# A nanobody against ribonuclease VapC3

A glutamate projects from a helix of ribonuclease VapC3, from *Mycobacterium tuberculosis*, placing a negative charge beside a nonpolar patch of leucine, methionine and valine. This study follows a nanobody (VHH) designed against that surface. All structures are computed, and every statement about binding is a prediction drawn from a modeled interface rather than a measurement.

Target sequence: MRASPTSPPEQVVVDASAMVDLLARTSDRCSAVRARLARTAMHAPAHFDAEVLSALGRMQRAGALTVAYVDAALEELRQVPVTRHGLSSLLAGAWSRRDTLRLTDALYVELAETAGLVLLTTDERLARAWPSAHAIG

Starting nanobody: QVQLVESGGALVQPGGSLRLSCAASGFIYGIFGERWYRQAPGKEREWVAGIRVLIGRPSYEDSVEGRFTISRDDARNTVYLQMNSLKPEDTAVYYCAARAVDEPEKLRDYWGQGTQVTVSS

Computed backbone of the complex, before any changes:
Amino acid sequence: MRASPTSPPEQVVVDASAMVDLLARTSDRCSAVRARLARTAMHAPAHFDAEVLSALGRMQRAGALTVAYVDAALEELRQVPVTRHGLSSLLAGAWSRRDTLRLTDALYVELAETAGLVLLTTDERLARAWPSAHAIG
Amino acid sequence: QVQLVESGGALVQPGGSLRLSCAASGFIYGIFGERWYRQAPGKEREWVAGIRVLIGRPSYEDSVEGRFTISRDDARNTVYLQMNSLKPEDTAVYYCAARAVDEPEKLRDYWGQGTQVTVSS
């Protein structure tokens, strides 16, 4: 049974931490992330893909994931319907948050604020640093 | 040496329910693209249901939507097909298929041997 086929999906900004938890499946939060994202239209700033790639690469070098696993996870990422937003329009707002957020995190926050969307993350530090971020799990 | 193993096929009356399971029989590093197919006598194999890994959102062939539910147990790398309101037309051998990482540098396609579902009075 499909859930609520007549309702438009919730639009959210998702960060790399949530996607890595979903792809790597090494976190207790994987099921919670899947459930939270199941009926959403996802958005991310364009550096999102680079951050996911980097995190998966670090996990492979640390022995937590295999080369072939990362290959498969990246193909899965390519198929996920995430709307990527260009960075240039986000730079000034991200810069204005420099005293409270790392600049790469600030790009997610700026996108979420300007679009009026919830920011979903599994990074507890980001969730504490930004009151409107929703920590998953 | 890794195999996908289906179970749960049986004879049931119309309107009945069955739950099929599909699990890997050996060690794997990961499994992706889990899906179910079926093949009725004299017909070509047809896709029934599949799960998108990242969002867990299932998809279904039109004739089973609303009656069948695919789900996954991530901890056990097991996928299930819950079949409700079964009809004689659902009689078929059901196969699971998936891609699995069974060696650090290899991703391979696997099919199960199939499990028989028969719906008749």

Residues are numbered sequentially along each chain, not by an antibody scheme. At the start, the binder's CDR2 lays L54 against target L22, L23, E76 and V80, and I55 against target M42. In CDR1, F32 rests on the target helix bearing Y69, A72 and E76, while CDR3 meets target T66, A68 and E75. Each variant is made from, and compared with, the parent sequence, meaning the best design so far.

## 1. G30L and F32L

With G30L and F32L in CDR1, the nanobody is predicted to bind far more weakly. In the parent sequence, G30 grazes target Y69, and F32 covers target Y69, A72 and E76. The variant cannot be placed reliably, so its contacts are unknown. Removing the aromatic ring or crowding the glycine position could each be responsible.

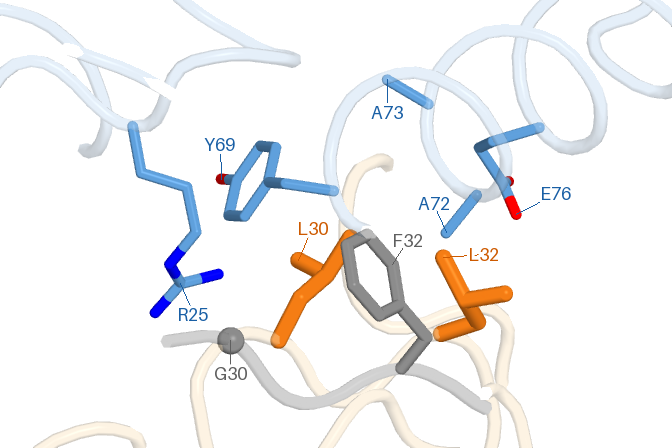
Binder mutations G30L and F32L near target R25, Y69, A72 and E76, with old side chains gray, new ones orange and target residues blue. Throughout, dashed lines are the polar contacts of just the one model drawn; the discussion ignores those that don't recur across predictions.

## 2. Y29N and L54I

Pairing Y29N in CDR1 with L54I in CDR2 weakens predicted binding. Where the tyrosine leans on target T66, the asparagine hydrogen-bonds to T66 and the A64 backbone. The isoleucine stays against target L22, L23 and E76 but leaves V80. Meanwhile, binder P104 loses its hold on target T66 and A68, which may outweigh the new polar contacts.

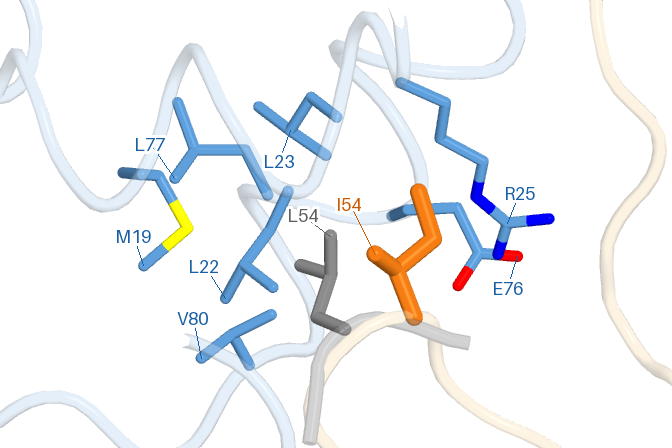
Binder mutation L54I beside target L22, L23, E76 and V80.

## 3. Y29N, I55F and E105D

A variant carrying Y29N, I55F and E105D, one in each CDR, is predicted to bind more weakly. Binder position 55 moves from target M42 to M19, L22, L23, E76 and V80, and binder D105 hydrogen-bonds to target T66. However, the nanobody shifts: its N29 only brushes the target, its I31 loses a backbone hydrogen bond to target R25, and its F32 leaves target E76. The loosening of CDR1 may cancel the gains.

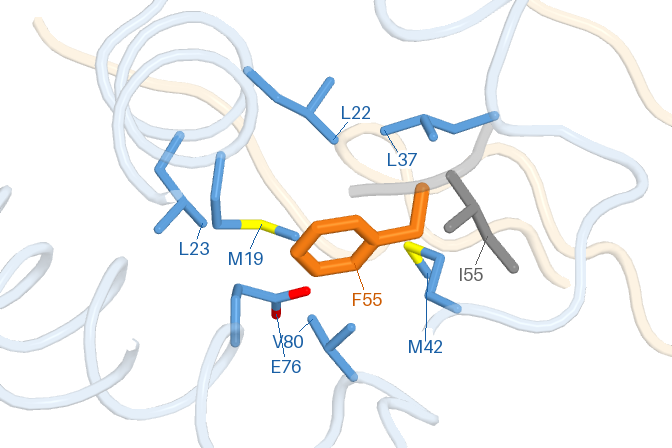
Binder mutation I55F among target M19, L22, L23, M42, E76 and V80.

## 4. G56L and E105D

G56L in CDR2 and E105D in CDR3 leave predicted binding essentially unchanged. The leucine reaches target L22, R34 and L37, where glycine has no lasting contact. The glutamate only skims target A68, whereas the shorter aspartate hydrogen-bonds to target T66 and the backbone of V67 and A68. The binder also shifts and loses its P104 contacts, suggesting an even trade. Neither mutation is kept here.

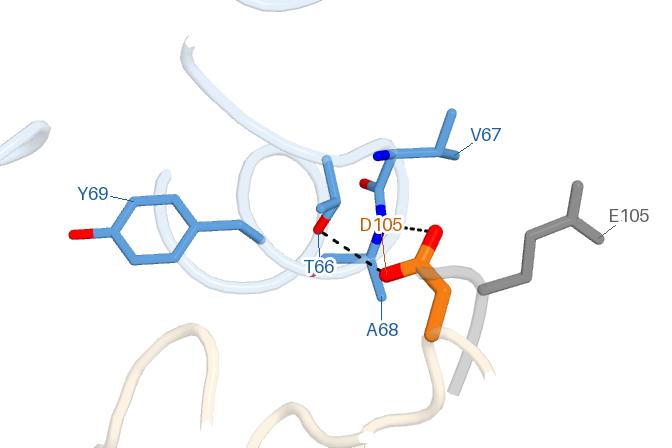
Binder mutation E105D next to target T66, V67, A68 and Y69.

## 5. I55F, G56L and E105D

Combining I55F, G56L and E105D gives a variant that is predicted to bind more tightly, and it becomes the parent sequence. Binder F55 exchanges isoleucine's contact with target M42 for a broad seat on M19, L22, L23, E76 and V80. Binder L56 adds contact with target R34. Binder D105 hydrogen-bonds to target T66 and the A68 backbone at the start of a helix, where exposed amide groups generally welcome a carboxylate.

Only I55F separates this variant from variant 4, so the phenylalanine earns the credit in this background, probably by covering more nonpolar surface.

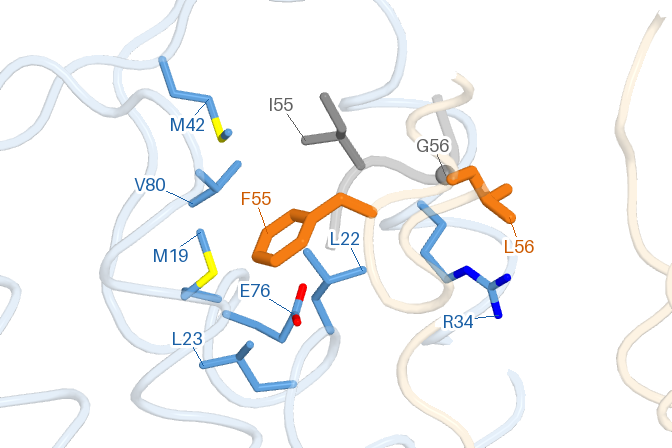
Binder mutations I55F and G56L with target M19, L22, L23, R34, E76 and V80.

## 6. L54D and V101Y

Introducing L54D in CDR2 and V101Y in CDR3 makes predicted binding much weaker. In the parent sequence, L54 lies against target L23, R25 and E76, and V101 against target A68. No dependable arrangement emerges for the variant. Aspartate would bring a negative charge near target E76, and tyrosine may be too large for the valine's place, but the effects are not separated.

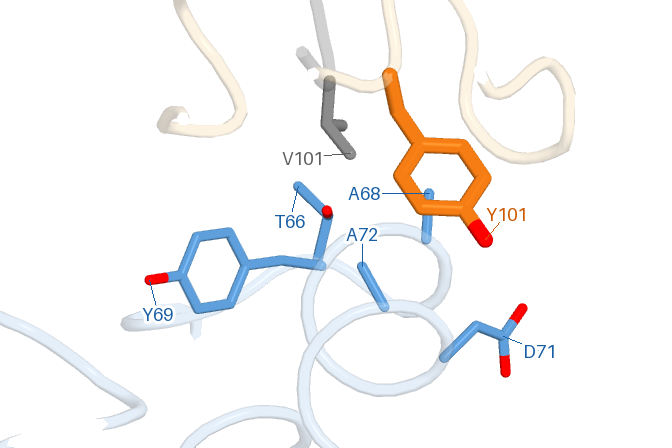
Binder mutation V101Y near target T66, A68, Y69 and A72.

## 7. L54N and L56Y

The CDR2 variant with L54N and L56Y is predicted to bind more weakly. Binder N54 still touches target L23 and now hydrogen-bonds to R25 and E76, while binder Y56 rests on target R34 as the leucine does. The parent's salt bridge from binder R52 to target E76 disappears. Hydrogen bonds must repay the cost of displacing water, and these may not compensate for the lost ion pair and nonpolar bulk.

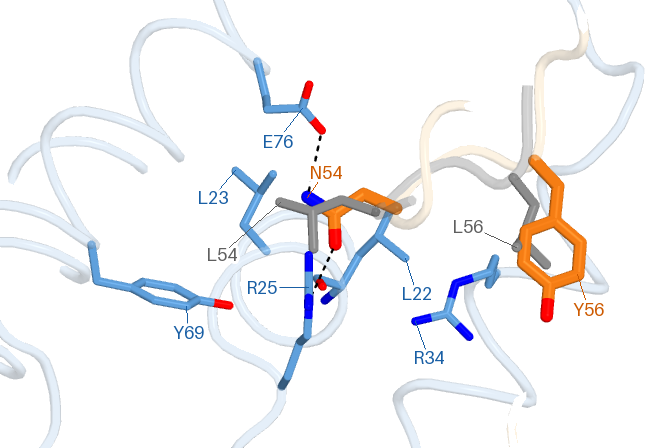
Binder mutations L54N and L56Y facing target L23, R25, R34 and E76.

## 8. Y29N, R52S and L54I

With Y29N, R52S and L54I, the nanobody is predicted to bind about as tightly as the parent sequence, which stays in place. Binder position 29 trades contact with target T66 for a backbone hydrogen bond to target R25. Binder I54 leaves target E76 but gains L22 and a backbone hydrogen bond to R34. At binder position 52, serine offers a hydrogen bond to target E76 in place of arginine's salt bridge and its contacts with target Q79. Gains and losses appear to balance.

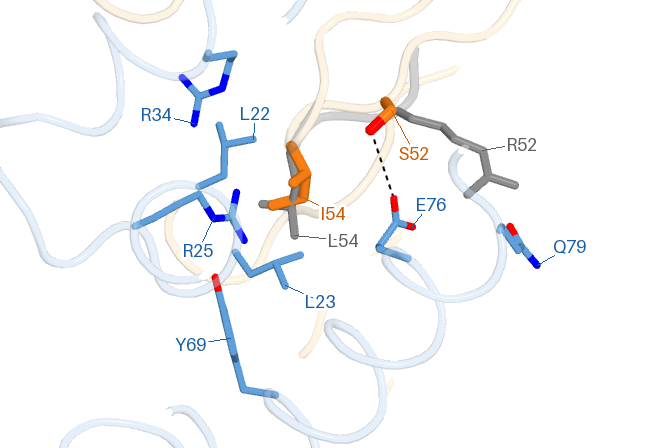
Binder mutations L54I and R52S with target L22, L23, R25, R34, E76 and Q79.

## 9. R57W and D105I

R57W in CDR2 together with D105I in CDR3 lowers predicted affinity. The arginine only grazes the target, whereas the tryptophan meets target P81 and hydrogen-bonds to the A38 backbone. The isoleucine, however, cannot reproduce the aspartate's hydrogen bonds to target T66 and A68, and hardly reaches the surface. Losing that polar anchor is the likelier cause, although neither mutation is tested alone.

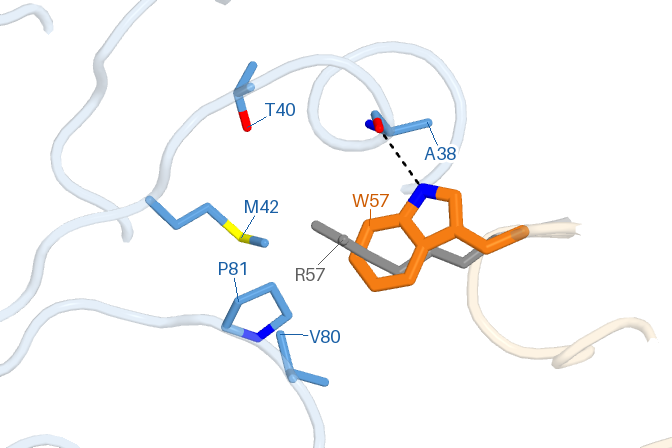
Binder mutation R57W near target A38, T40, M42, V80 and P81.

## 10. L54D and V101T

When L54D accompanies V101T, the variant is predicted to bind far more weakly. It has no trustworthy placement to compare with the parent's contacts at target L23, R25, E76 and A68. Threonine is close to valine in size, so excess bulk at binder position 101 cannot explain this result. Suspicion falls on the aspartate shared with variant 6.

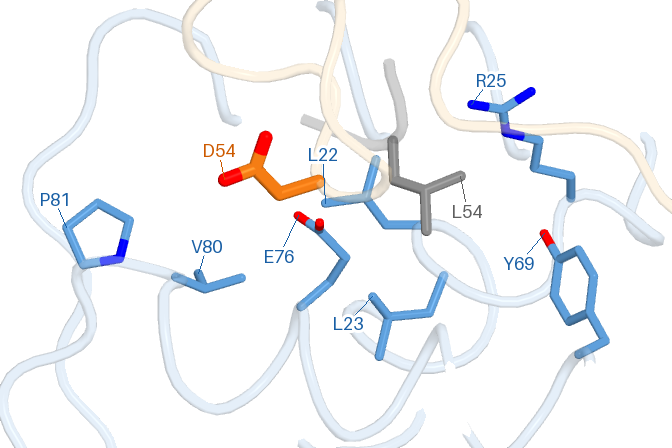
Binder mutation L54D beside target L22, L23, R25 and E76.

## 11. Y29N and L54I

Applied to the current parent sequence, Y29N and L54I tighten predicted binding, and both are carried forward. Binder N29 leaves target T66 for a backbone hydrogen bond to target R25. Binder I54 retains target L23, R25 and E76, adding L22 and a backbone hydrogen bond to R34.

The same pair is unfavorable in variant 2, so its value depends on the mutations adopted since. Variant 8 differs from this one only by R52S, which suggests that the binder's arginine is worth keeping.

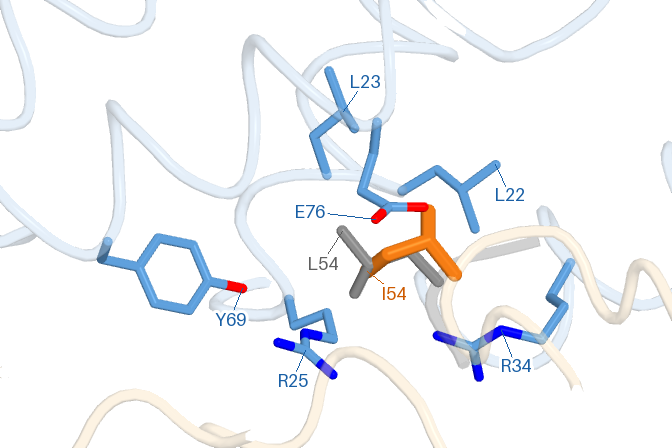
Binder mutation L54I among target L22, L23, R25, R34 and E76.

## 12. N29W and F55L

A nanobody bearing N29W and F55L is predicted to bind more weakly. The tryptophan settles on target T66 and gives up the hydrogen bond to R25. The leucine keeps target L22 and V80 but loses the ring's contacts with M19, L23 and E76. This fits a preference for a broad side chain at binder position 55, though either mutation may contribute.

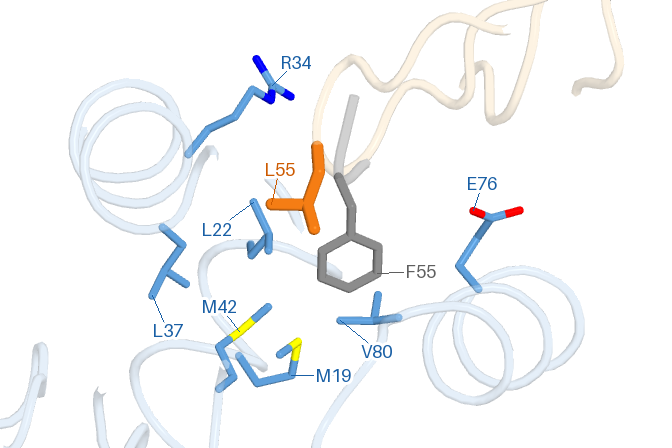
Binder mutation F55L with target M19, L22, M42, E76 and V80.

## 13. R52S, R99K and R108V

Replacing binder arginines through R52S, R99K and R108V sharply weakens predicted binding. Binder S52 again substitutes a hydrogen bond for the salt bridge to target E76 and loses Q79. Binder F55 also slips off target L23 and E76. The CDR3 positions 99 and 108 make no persistent target contact before or after, so the contacts do not fully explain the size of the drop.

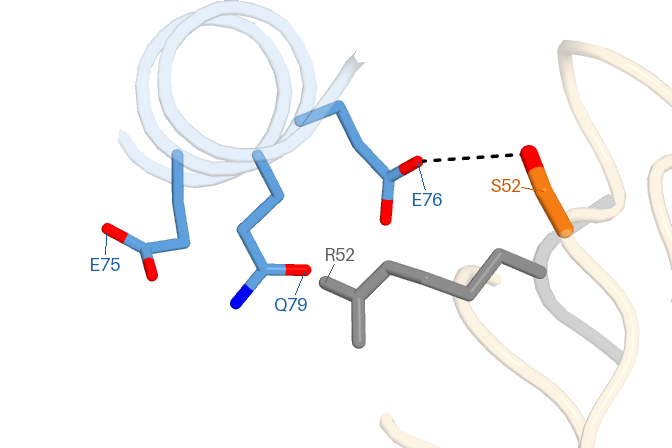
Binder mutation R52S opposite target E75, E76 and Q79.

## 14. R52S, P58T and P104S

With R52S, P58T and P104S, predicted binding is little changed, and the parent sequence stands. Binder positions 58 and 104 have no steady target contact in either form. The salt bridge to target E76 is lost, as are CDR1 backbone hydrogen bonds to target R25, while binder R57 gains hydrogen bonds to target L37 and T40. Those gains also occur in variant 13, so they cannot explain the milder outcome. Evidently R52S need not cause a large loss.

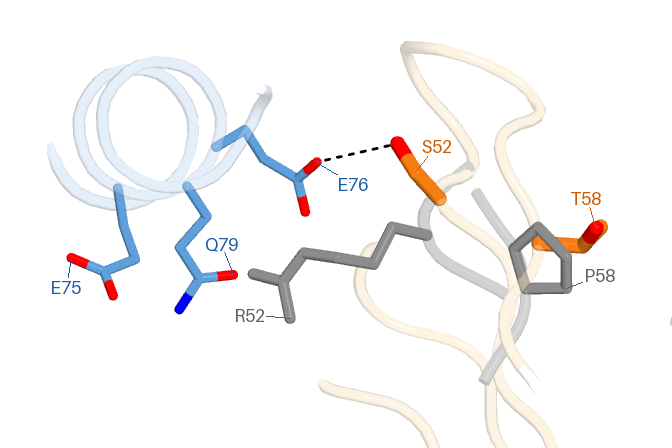
Binder mutations R52S and P58T with target E75, E76 and Q79.

## 15. I28T and G30N

The CDR1 mutations I28T and G30N yield a variant that is predicted to bind more tightly, and both are kept. Binder position 28 has no lasting target contact either way. Binder N30 skims target R25, as the glycine does, and also Y69. Farther off, binder D105 gains a hydrogen bond to the backbone of target V67. These small changes leave the improvement largely unexplained, although an effect on loop shape is possible.

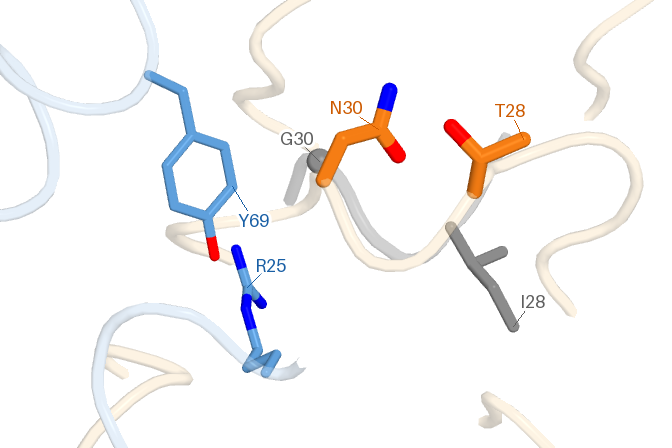
Binder mutations G30N and I28T with target R25 and Y69.

## What the target asks of a binder

Variant 15 is the best design overall and is predicted to bind far more tightly than the start. It carries I28T, Y29N, G30N, L54I, I55F, G56L and E105D.

Final nanobody: QVQLVESGGALVQPGGSLRLSCAASGFTNNIFGERWYRQAPGKEREWVAGIRVIFLRPSYEDSVEGRFTISRDDARNTVYLQMNSLKPEDTAVYYCAARAVDEPDKLRDYWGQGTQVTVSS

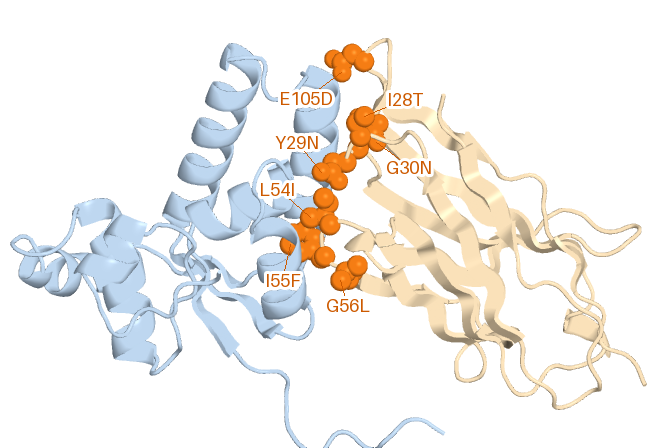
The whole final complex, with the target pale blue, the binder pale orange and side chains that differ from the start as orange spheres.

The predictions favor a nonpolar center in CDR2: isoleucine at binder position 54 against target L22 and L23, and phenylalanine at 55 spanning the patch that includes target M19, M42 and V80. Binder L56 lies alongside on target R34, and the aromatic binder F32 covers the target helix from Y69 to E76.

Around this center, they favor well-placed polar groups: binder R52 paired with target E76, binder D105 at the helix start after target T66, and binder N29 and I31 forming backbone hydrogen bonds with target R25. The small polar binder residues T28 and N30 are favored as a pair.

They argue most strongly against aspartate at binder position 54. Asparagine there, leucine at 32 or 55, and isoleucine at 105 also appear only in variants predicted to bind more weakly, though always alongside other mutations.